# Reading a minibinder interface on a DUF222 protein

The surface this binder covers is mostly helical, with small and greasy side chains lying among charged and polar ones. It belongs to a DUF222 domain-containing protein from an unclassified Pseudoclavibacter.

Target sequence: MDALLLNERKDEIRQLRAAELTRLADRTSTLDDLLERASTPEGEPLRRLRILQVLVTAGVANAVAVRAIRLAVDEVEESVDRPTTLTLAWLMDARSGARRLDALGDALTDREVAPGRGYPFAAPSRVRR

Starting minibinder, 63 residues: MEELRKLYEKLWKGSPLSLREQYQLIKEELKKEGLKITFEEFLEIFGMVESFEEFIEKVKEVN

Predicted structure:
Amino acid sequence: MDALLLNERKDEIRQLRAAELTRLADRTSTLDDLLERASTPEGEPLRRLRILQVLVTAGVANAVAVRAIRLAVDEVEESVDRPTTLTLAWLMDARSGARRLDALGDALTDREVAPGRGYPFAAPSRVRR
Amino acid sequence: MEELRKLYEKLWKGSPLSLREQYQLIKEELKKEGLKITFEEFLEIFGMVESFEEFIEKVKEVN
Repeated sequence: MDALLLNERKDEIRQLRAAELTRLADRTSTLDDLLERASTPEGEPLRRLRILQVLVTAGVANAVAVRAIRLAVDEVEESVDRPTTLTLAWLMDARSGARRLDALGDALTDREVAPGRGYPFAAPSRVRR
Repeated sequence: MEELRKLYEKLWKGSPLSLREQYQLIKEELKKEGLKITFEEFLEIFGMVESFEEFIEKVKEVN
């Protein structure tokens, strides 16, 4: 029996996911970098990450991410019981022909908070609230 | 616990703070409640839950 090998594999998977999430949170990698990594055979454990977790880790507010996921599901006209539990595997499924990924991208673009305007010397990160 | 809930709900709606900065605020409020998590645990939990109650439940599971 290979119980020690199974534990090493589980630790490897946990460390892989933690490293990728940390790079995303620290902005030393991008969402696109993560998706590229997840598309490889070695990236199978990353495909099990929830879309919500990935977006929040990338800096998308939880409320915005939840809404963007639901809007994406609505756009592709799919019946999904709990859209917030969808994973990168769903998002990247080749059978969808990138429709799911495109729909999520459109939803996230529509959710950008407009920064301040008309101020050449003012901070660009003004938040409307 | 009420202060922790208020902080969680504010961050959940959106914050200009980095996730490490958000973690530090949450960490300090959790400490007042006798709870603690690592940054890695915070990343695993914060993006997996949709409510304060779920957040606290998951935090307690690792304590």

Nothing here is measured in a laboratory: the structures are computed, and each effect is judged by how a prediction rates the interface. Every variant puts mutations into the best binder so far, called the template, and is compared with it. Mutations made together share one outcome, so explanations are inferences.

## The binder's middle helices and the adjoining loop

Does L19Q/L43H/E44Q reduce binding to the target? Yes, predicted binding falls. In the template, binder Leu19 rests on target Ala25 and Thr57, Leu43 on target Leu21 and Ala25, and Glu44 only grazes the target. The variant cannot be placed reliably, so its own contacts are unknown. Polar replacements for both leucines probably suit this nonpolar patch poorly.

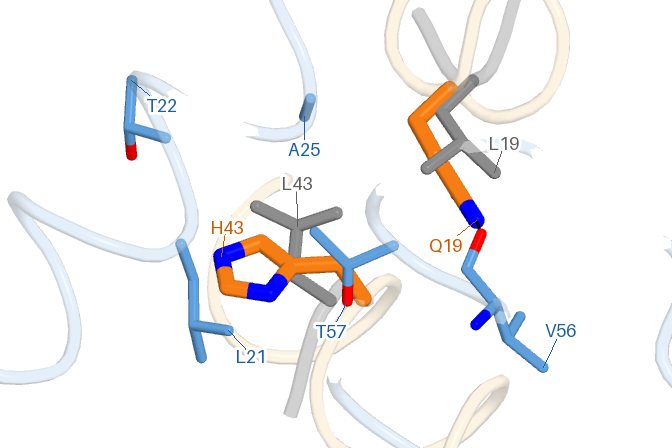
L43H and L19Q near target Leu21, Ala25 and Thr57, with old side chains gray, new ones orange and target residues blue. Only one of the repeated predictions is pictured each time, with dashes for its possible hydrogen bonds; only those that persist from model to model count as bonds in the text.

Does E44Y/G47R leave binding intact? No, the model expects impaired binding and finds no dependable arrangement. Binder Glu44 brushes target Arg14 and Gln53, while Gly47, in the loop after helix 3, skims target Leu52, Gln53 and Val56. Arginine may need room that glycine does not, though the tyrosine could also be responsible.

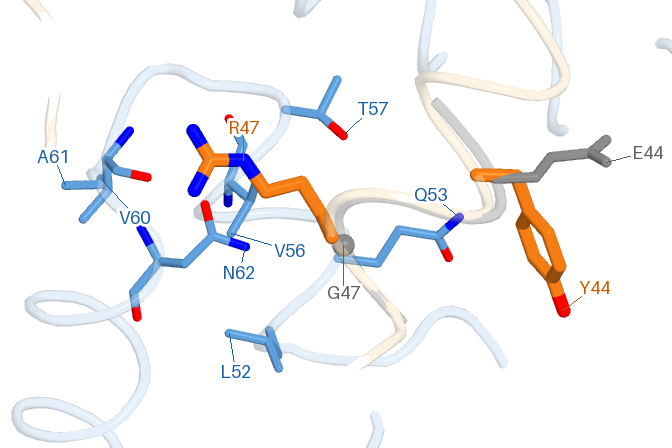
G47R and E44Y laid onto the template's pose, near target Leu52, Gln53 and Val56.

Is W12T/E50K tolerated without loss of affinity? No, predicted affinity drops, and the binding mode becomes uncertain. Binder Trp12, in helix 1, makes backbone hydrogen bonds with target Asn62 and Ala63 and covers both, along with Val66. Binder Glu50 hydrogen-bonds to target Thr84. Threonine offers far less surface than the ring, and lysine reverses a charge; either might matter.

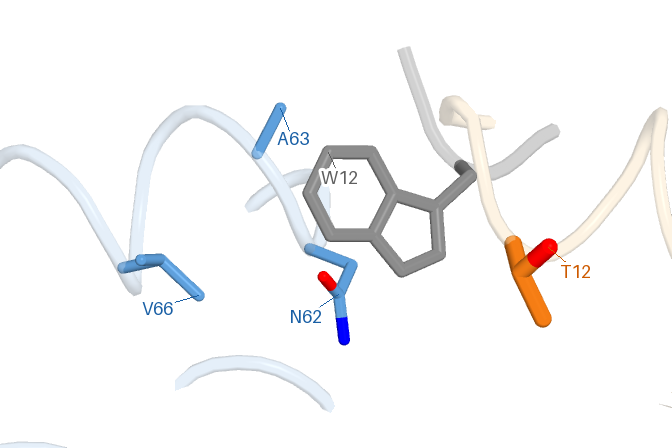
W12T beside target Asn62, Ala63 and Val66.

Is the R20P/M48W variant a stronger or weaker binder than the template? Weaker, by prediction, with no clear placement. Binder Arg20 forms a salt bridge with target Asp26, and Met48 lies against target Arg50 and Gln53. Proline cannot make that bridge and tends to disturb helices, while tryptophan may be too bulky for the methionine's place.

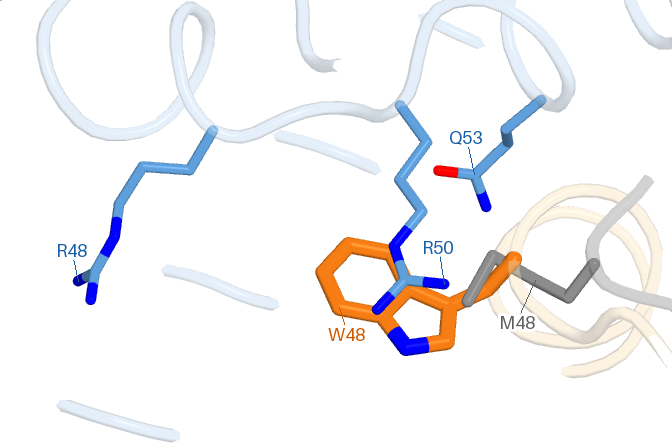
M48W near target Arg48, Arg50 and Gln53.

How does E44D/F46L/E50M change binding to the target? It erodes computed binding, leaving the complex poorly defined. Binder Phe46 leans on target Val56 and Asn62 and has a backbone hydrogen bond to the latter. Leucine changes that fit, methionine cannot reproduce Glu50's hydrogen bond to target Thr84, and aspartate shortens a marginal side chain. The old contacts do not single out a cause.

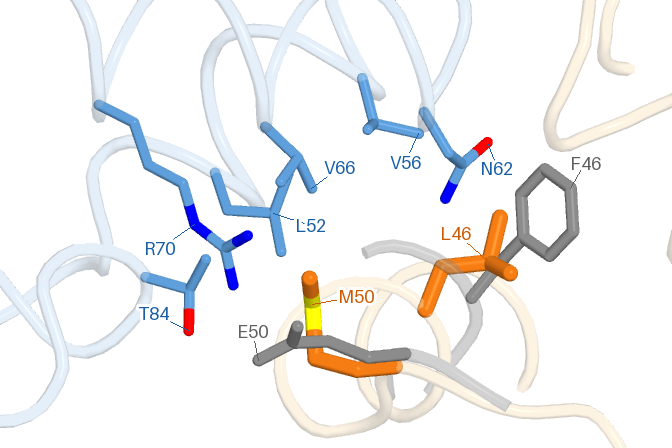
E50M and F46L laid onto the template's pose, near target Val56, Asn62 and Thr84.

What does L43V/E50P do to complex formation? It is predicted to be disfavoured, and no convincing pose emerges. Valine is still greasy, but may not reach target Leu21 and Ala25 as binder Leu43 does. Proline replaces the glutamate that meets target Thr84 and also restricts the loop. The starting design remains the template.

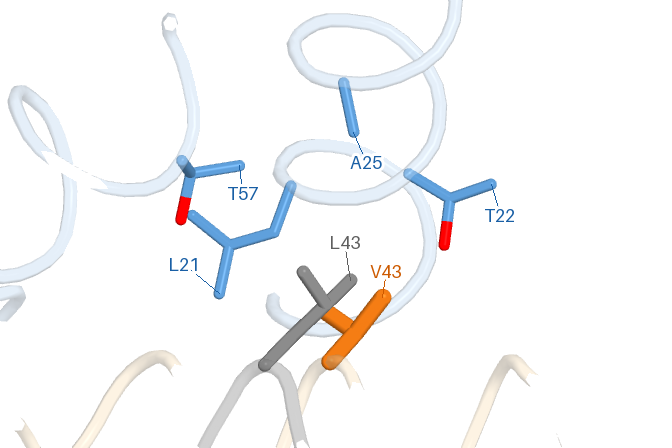
L43V facing target Leu21, Thr22, Ala25 and Thr57.

## Helix 1 and the two ends of the binder's contact face

Does W12F/L19I reduce binding to the target? No, it increases predicted binding, and this variant becomes the template. Binder Phe12 keeps the backbone hydrogen bonds and packing with target Asn62 and Ala63, but gives up Val66. Ile19 stays on target Ala25 and leaves Thr57, while binder Phe39 now also settles on Ala25. The slightly reshaped nonpolar residues may let the helices seat better, although the contacts alone do not account for the gain.

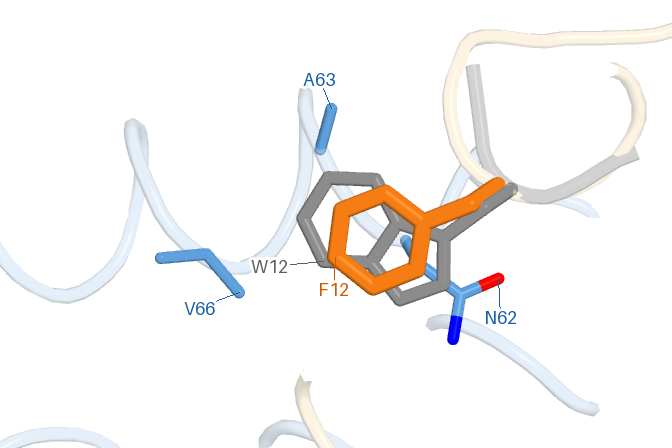
W12F beside target Asn62, Ala63 and Val66.

Does L43Q/G47V leave binding intact? No, modelled binding is severely impaired, with no trustworthy pose. In this template, binder Leu43 spans target Leu21, Ala25 and Thr57, and Gly47 makes a backbone hydrogen bond with target Gln53. Glutamine would bring a polar amide into a greasy contact, and valine could crowd the close backbone approach.

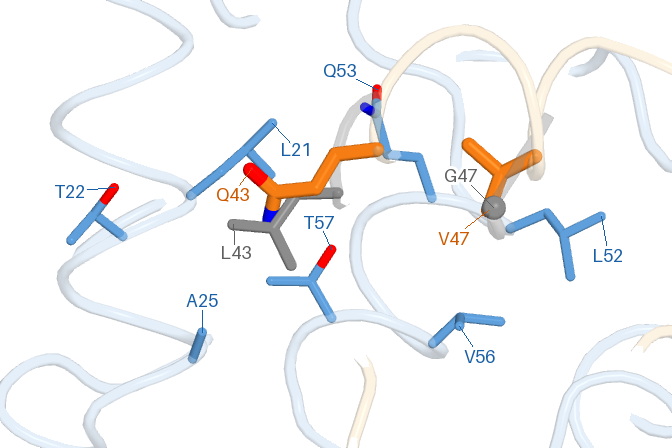
L43Q and G47V near target Leu21, Ala25, Gln53 and Thr57.

Is E44L/E50L tolerated without loss of affinity? Yes, predicted affinity even improves, and both mutations are carried forward. Where Glu44 hardly met the target, binder Leu44 packs against target Arg14 and Ala18 and makes a backbone hydrogen bond to Gln53. Binder Leu43 adds target Thr22, while Gly47 loses its bond to Gln53. Leu50 still touches target Thr84, without the glutamate's hydrogen bond or the salt bridge it had formed with target Arg70. The new packing plausibly outweighs these losses, since an arginine's long carbon stem can support a leucine.

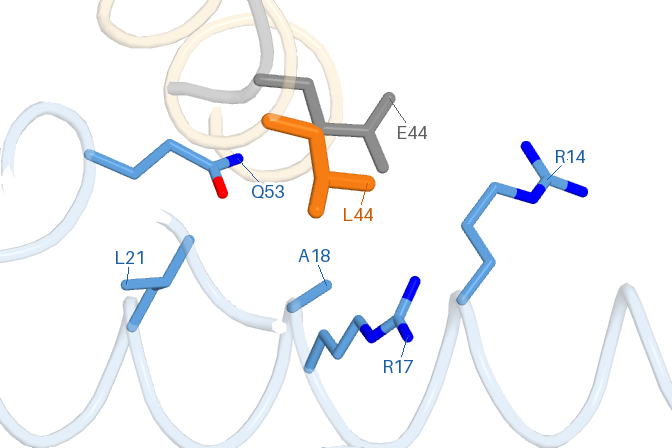
E44L among target Arg14, Arg17, Ala18 and Gln53.

Is the L11F/K13Y/E57K variant a stronger or weaker binder than the template? Stronger, the model predicts, so it takes over as template. Binder Lys13 only brushed target Ala61 and Ala63, whereas Tyr13 lays its broader surface on Ala63. Binder Phe11 is as peripheral as the leucine was, and position 57 makes no lasting contact with either charge. Tyrosine offers the most visible explanation, but it is not tested alone.

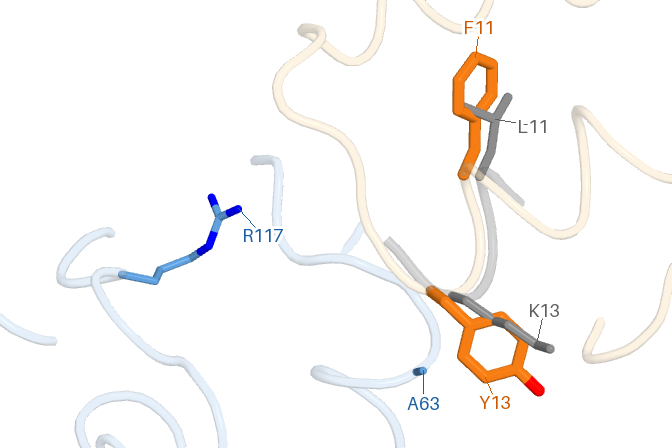
K13Y and L11F, shown with target Ala63 and Arg117.

How does Q24E/K31E change binding to the target? It leaves predicted binding about as it is, and the template is kept. Both positions lie in binder helix 2, and neither holds a steady contact before or after. That probably explains why the added negative charge makes so little difference.

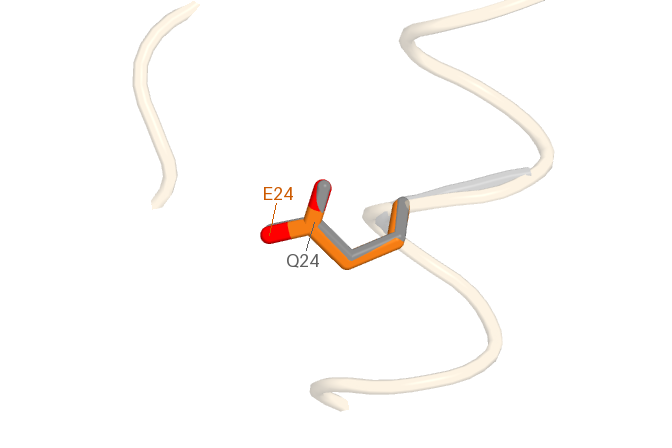
Q24E, with no target residue close enough to be drawn.

## Helix 3 and its neighbours on the binder

What does F11L/L43H do to complex formation? It is predicted to be strongly disfavoured, without a settled binding mode. F11L restores the original residue at the binder's fringe, near target Ala61 and Asn62. Binder Leu43, by contrast, now touches target Leu21, Thr22, Ala25 and Thr57, which makes the flat, polar histidine the likelier cause.

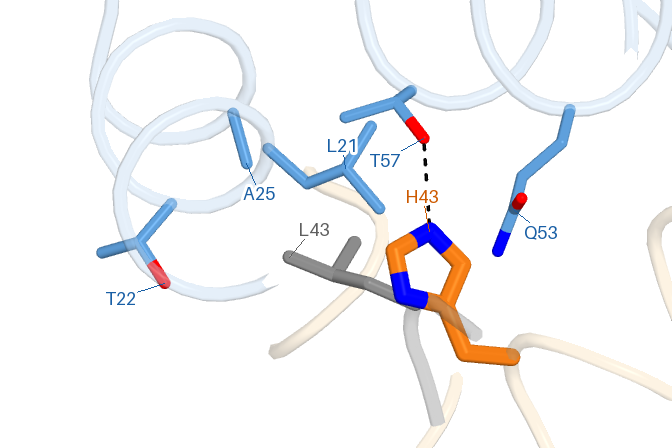
L43H facing target Leu21, Thr22, Ala25 and Thr57.

Does R20I/L43V/F46D reduce binding to the target? Yes, computed binding falls sharply, and the binder has no reliable position. Isoleucine cannot keep the salt bridge to target Asp26, valine shortens the residue over target Leu21 and Ala25, and aspartate brings a charge to the spot against target Val56. Any of these could contribute.

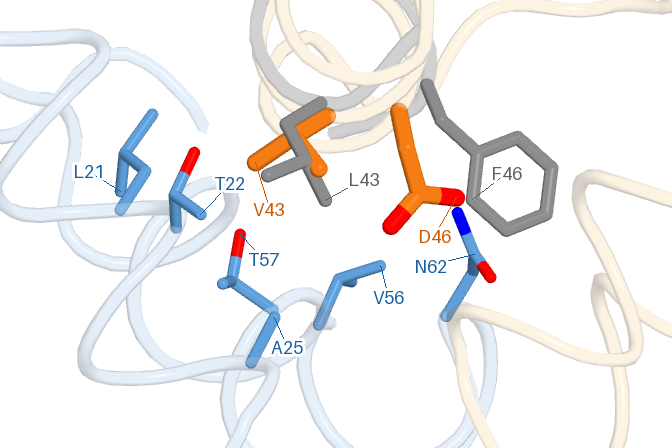
L43V and F46D laid onto the template's pose, near target Leu21, Ala25, Val56 and Asn62.

Does F39L/E40M/F46L leave binding intact? No, it is expected to impair binding badly, and the pose is unresolved. Binder Phe39 rests on target Ala25, Glu40 on target Ala18, and Phe46 on target Val56 and Asn62. All the replacements are nonpolar, so greasiness alone seems insufficient. Shape may matter, against the target or within the binder's fold.

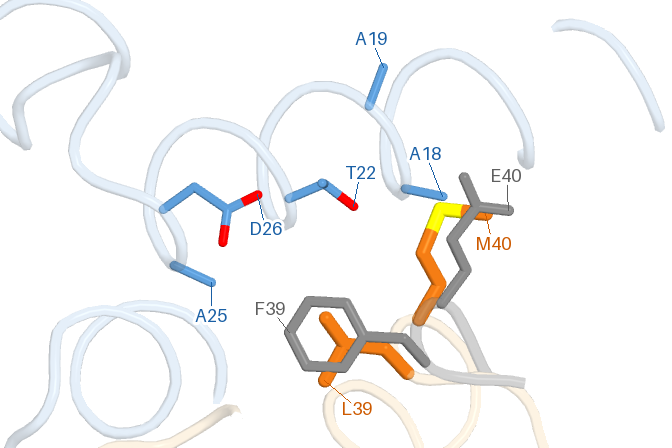
E40M and F39L laid onto the template's pose, near target Ala18, Thr22 and Ala25.

Is F42Y/F46V/M48T tolerated without loss of affinity? Yes, and predicted affinity rises, making this the new template. Binder Val46 keeps the contact with target Val56 and the backbone hydrogen bond to Asn62, though it no longer packs on Asn62. Thr48 stays against target Gln53 and trades methionine's packing on target Arg50 for a backbone hydrogen bond. Binder Leu44 also reaches target Arg17, while position 42 stays out of steady contact. Compact side chains may let this stretch nestle closer. A ring is evidently not required at 46, so the earlier F46L losses may reflect leucine's shape or its companion mutations.

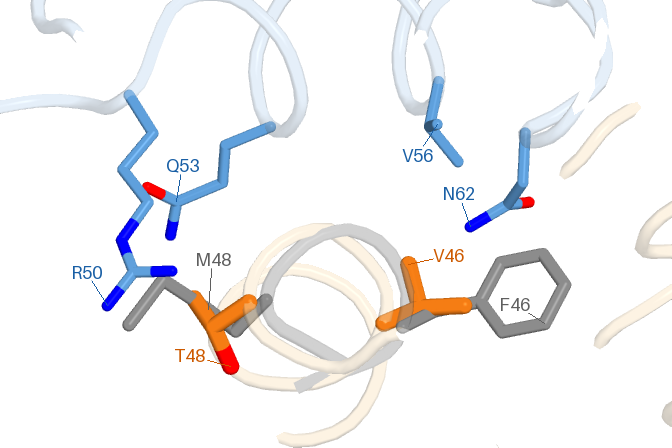
F46V and M48T near target Arg50, Gln53, Val56 and Asn62.

Is the F39M/E40K/G47A variant a stronger or weaker binder than the template? Much weaker in the prediction, which yields no credible pose. The mutations remove the binder's ring on target Ala25, reverse the charge over target Ala18, and add a methyl group where Gly47 skirts target Arg50, Leu52 and Gln53. Lysine may be unwelcome on this arginine-rich target helix, and even alanine may strain a loop shaped by glycine.

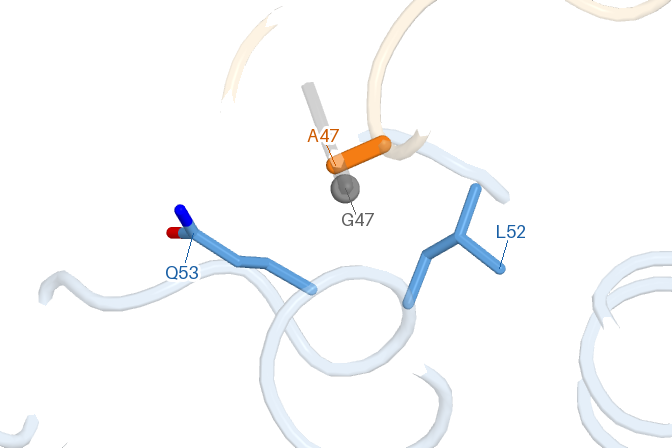
G47A beside target Leu52 and Gln53.

How does I19A/L43K/T48E change binding to the target? It greatly erodes predicted binding, and the complex cannot be modelled with confidence. Alanine shrinks binder Ile19's cover of target Ala25, and lysine puts a charge into Leu43's largely nonpolar seat. Glutamate might seem to suit target Arg50, but any benefit is invisible in this combination. The template stands.

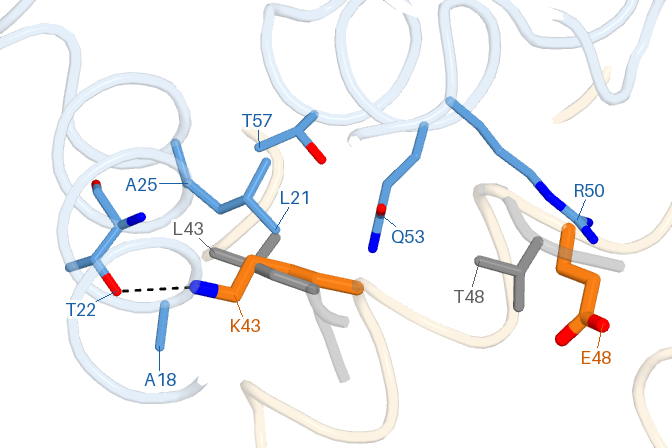
L43K and T48E near target Leu21, Ala25, Arg50 and Gln53.

## The interface as a whole

The best design is the template carrying L11F/W12F/K13Y/L19I/F42Y/E44L/F46V/M48T/E50L/E57K. It is predicted to bind far better than the starting design, with a confidently modelled interface.

Its sequence: MEELRKLYEKFFYGSPLSIREQYQLIKEELKKEGLKITFEEYLLIVGTVLSFEEFIKKVKEVN

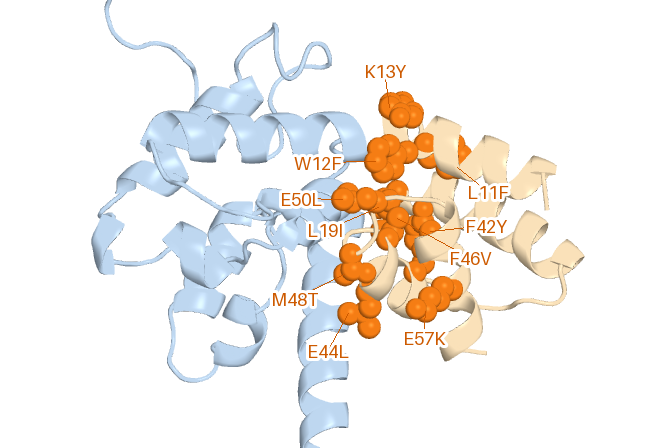
The whole final complex, with the target pale blue, the binder pale orange and side chains that differ from the start as orange spheres.

The predictions favour well-fitted nonpolar cover of target Leu21, Thr22, Ala25 and Thr57, supplied by binder Leu43, with Ile19 and Phe39 joining it on Ala25. Next door, they favour leucine at binder position 44, against target Arg14, Arg17 and Ala18, with Glu40 also on Ala18. Binder Arg20 supplies the positive partner for target Asp26.

Around target Asn62 and Ala63, the favoured binder has aromatic residues at 12 and 13 and keeps the backbone hydrogen bonds of position 12. Near target Arg50, Gln53 and Val56, it has compact residues: valine at 46, glycine at 47 and threonine at 48. Binder position 50 can give up its charge, and 24 and 31 appear permissive.

The predictions argue against polar or shorter residues at binder positions 19 and 43, any side chain at 47, and losing Arg20 or Phe39. Each of these warnings comes from combined mutations, so the support is firmest where the pattern recurs most, as it does for Leu43.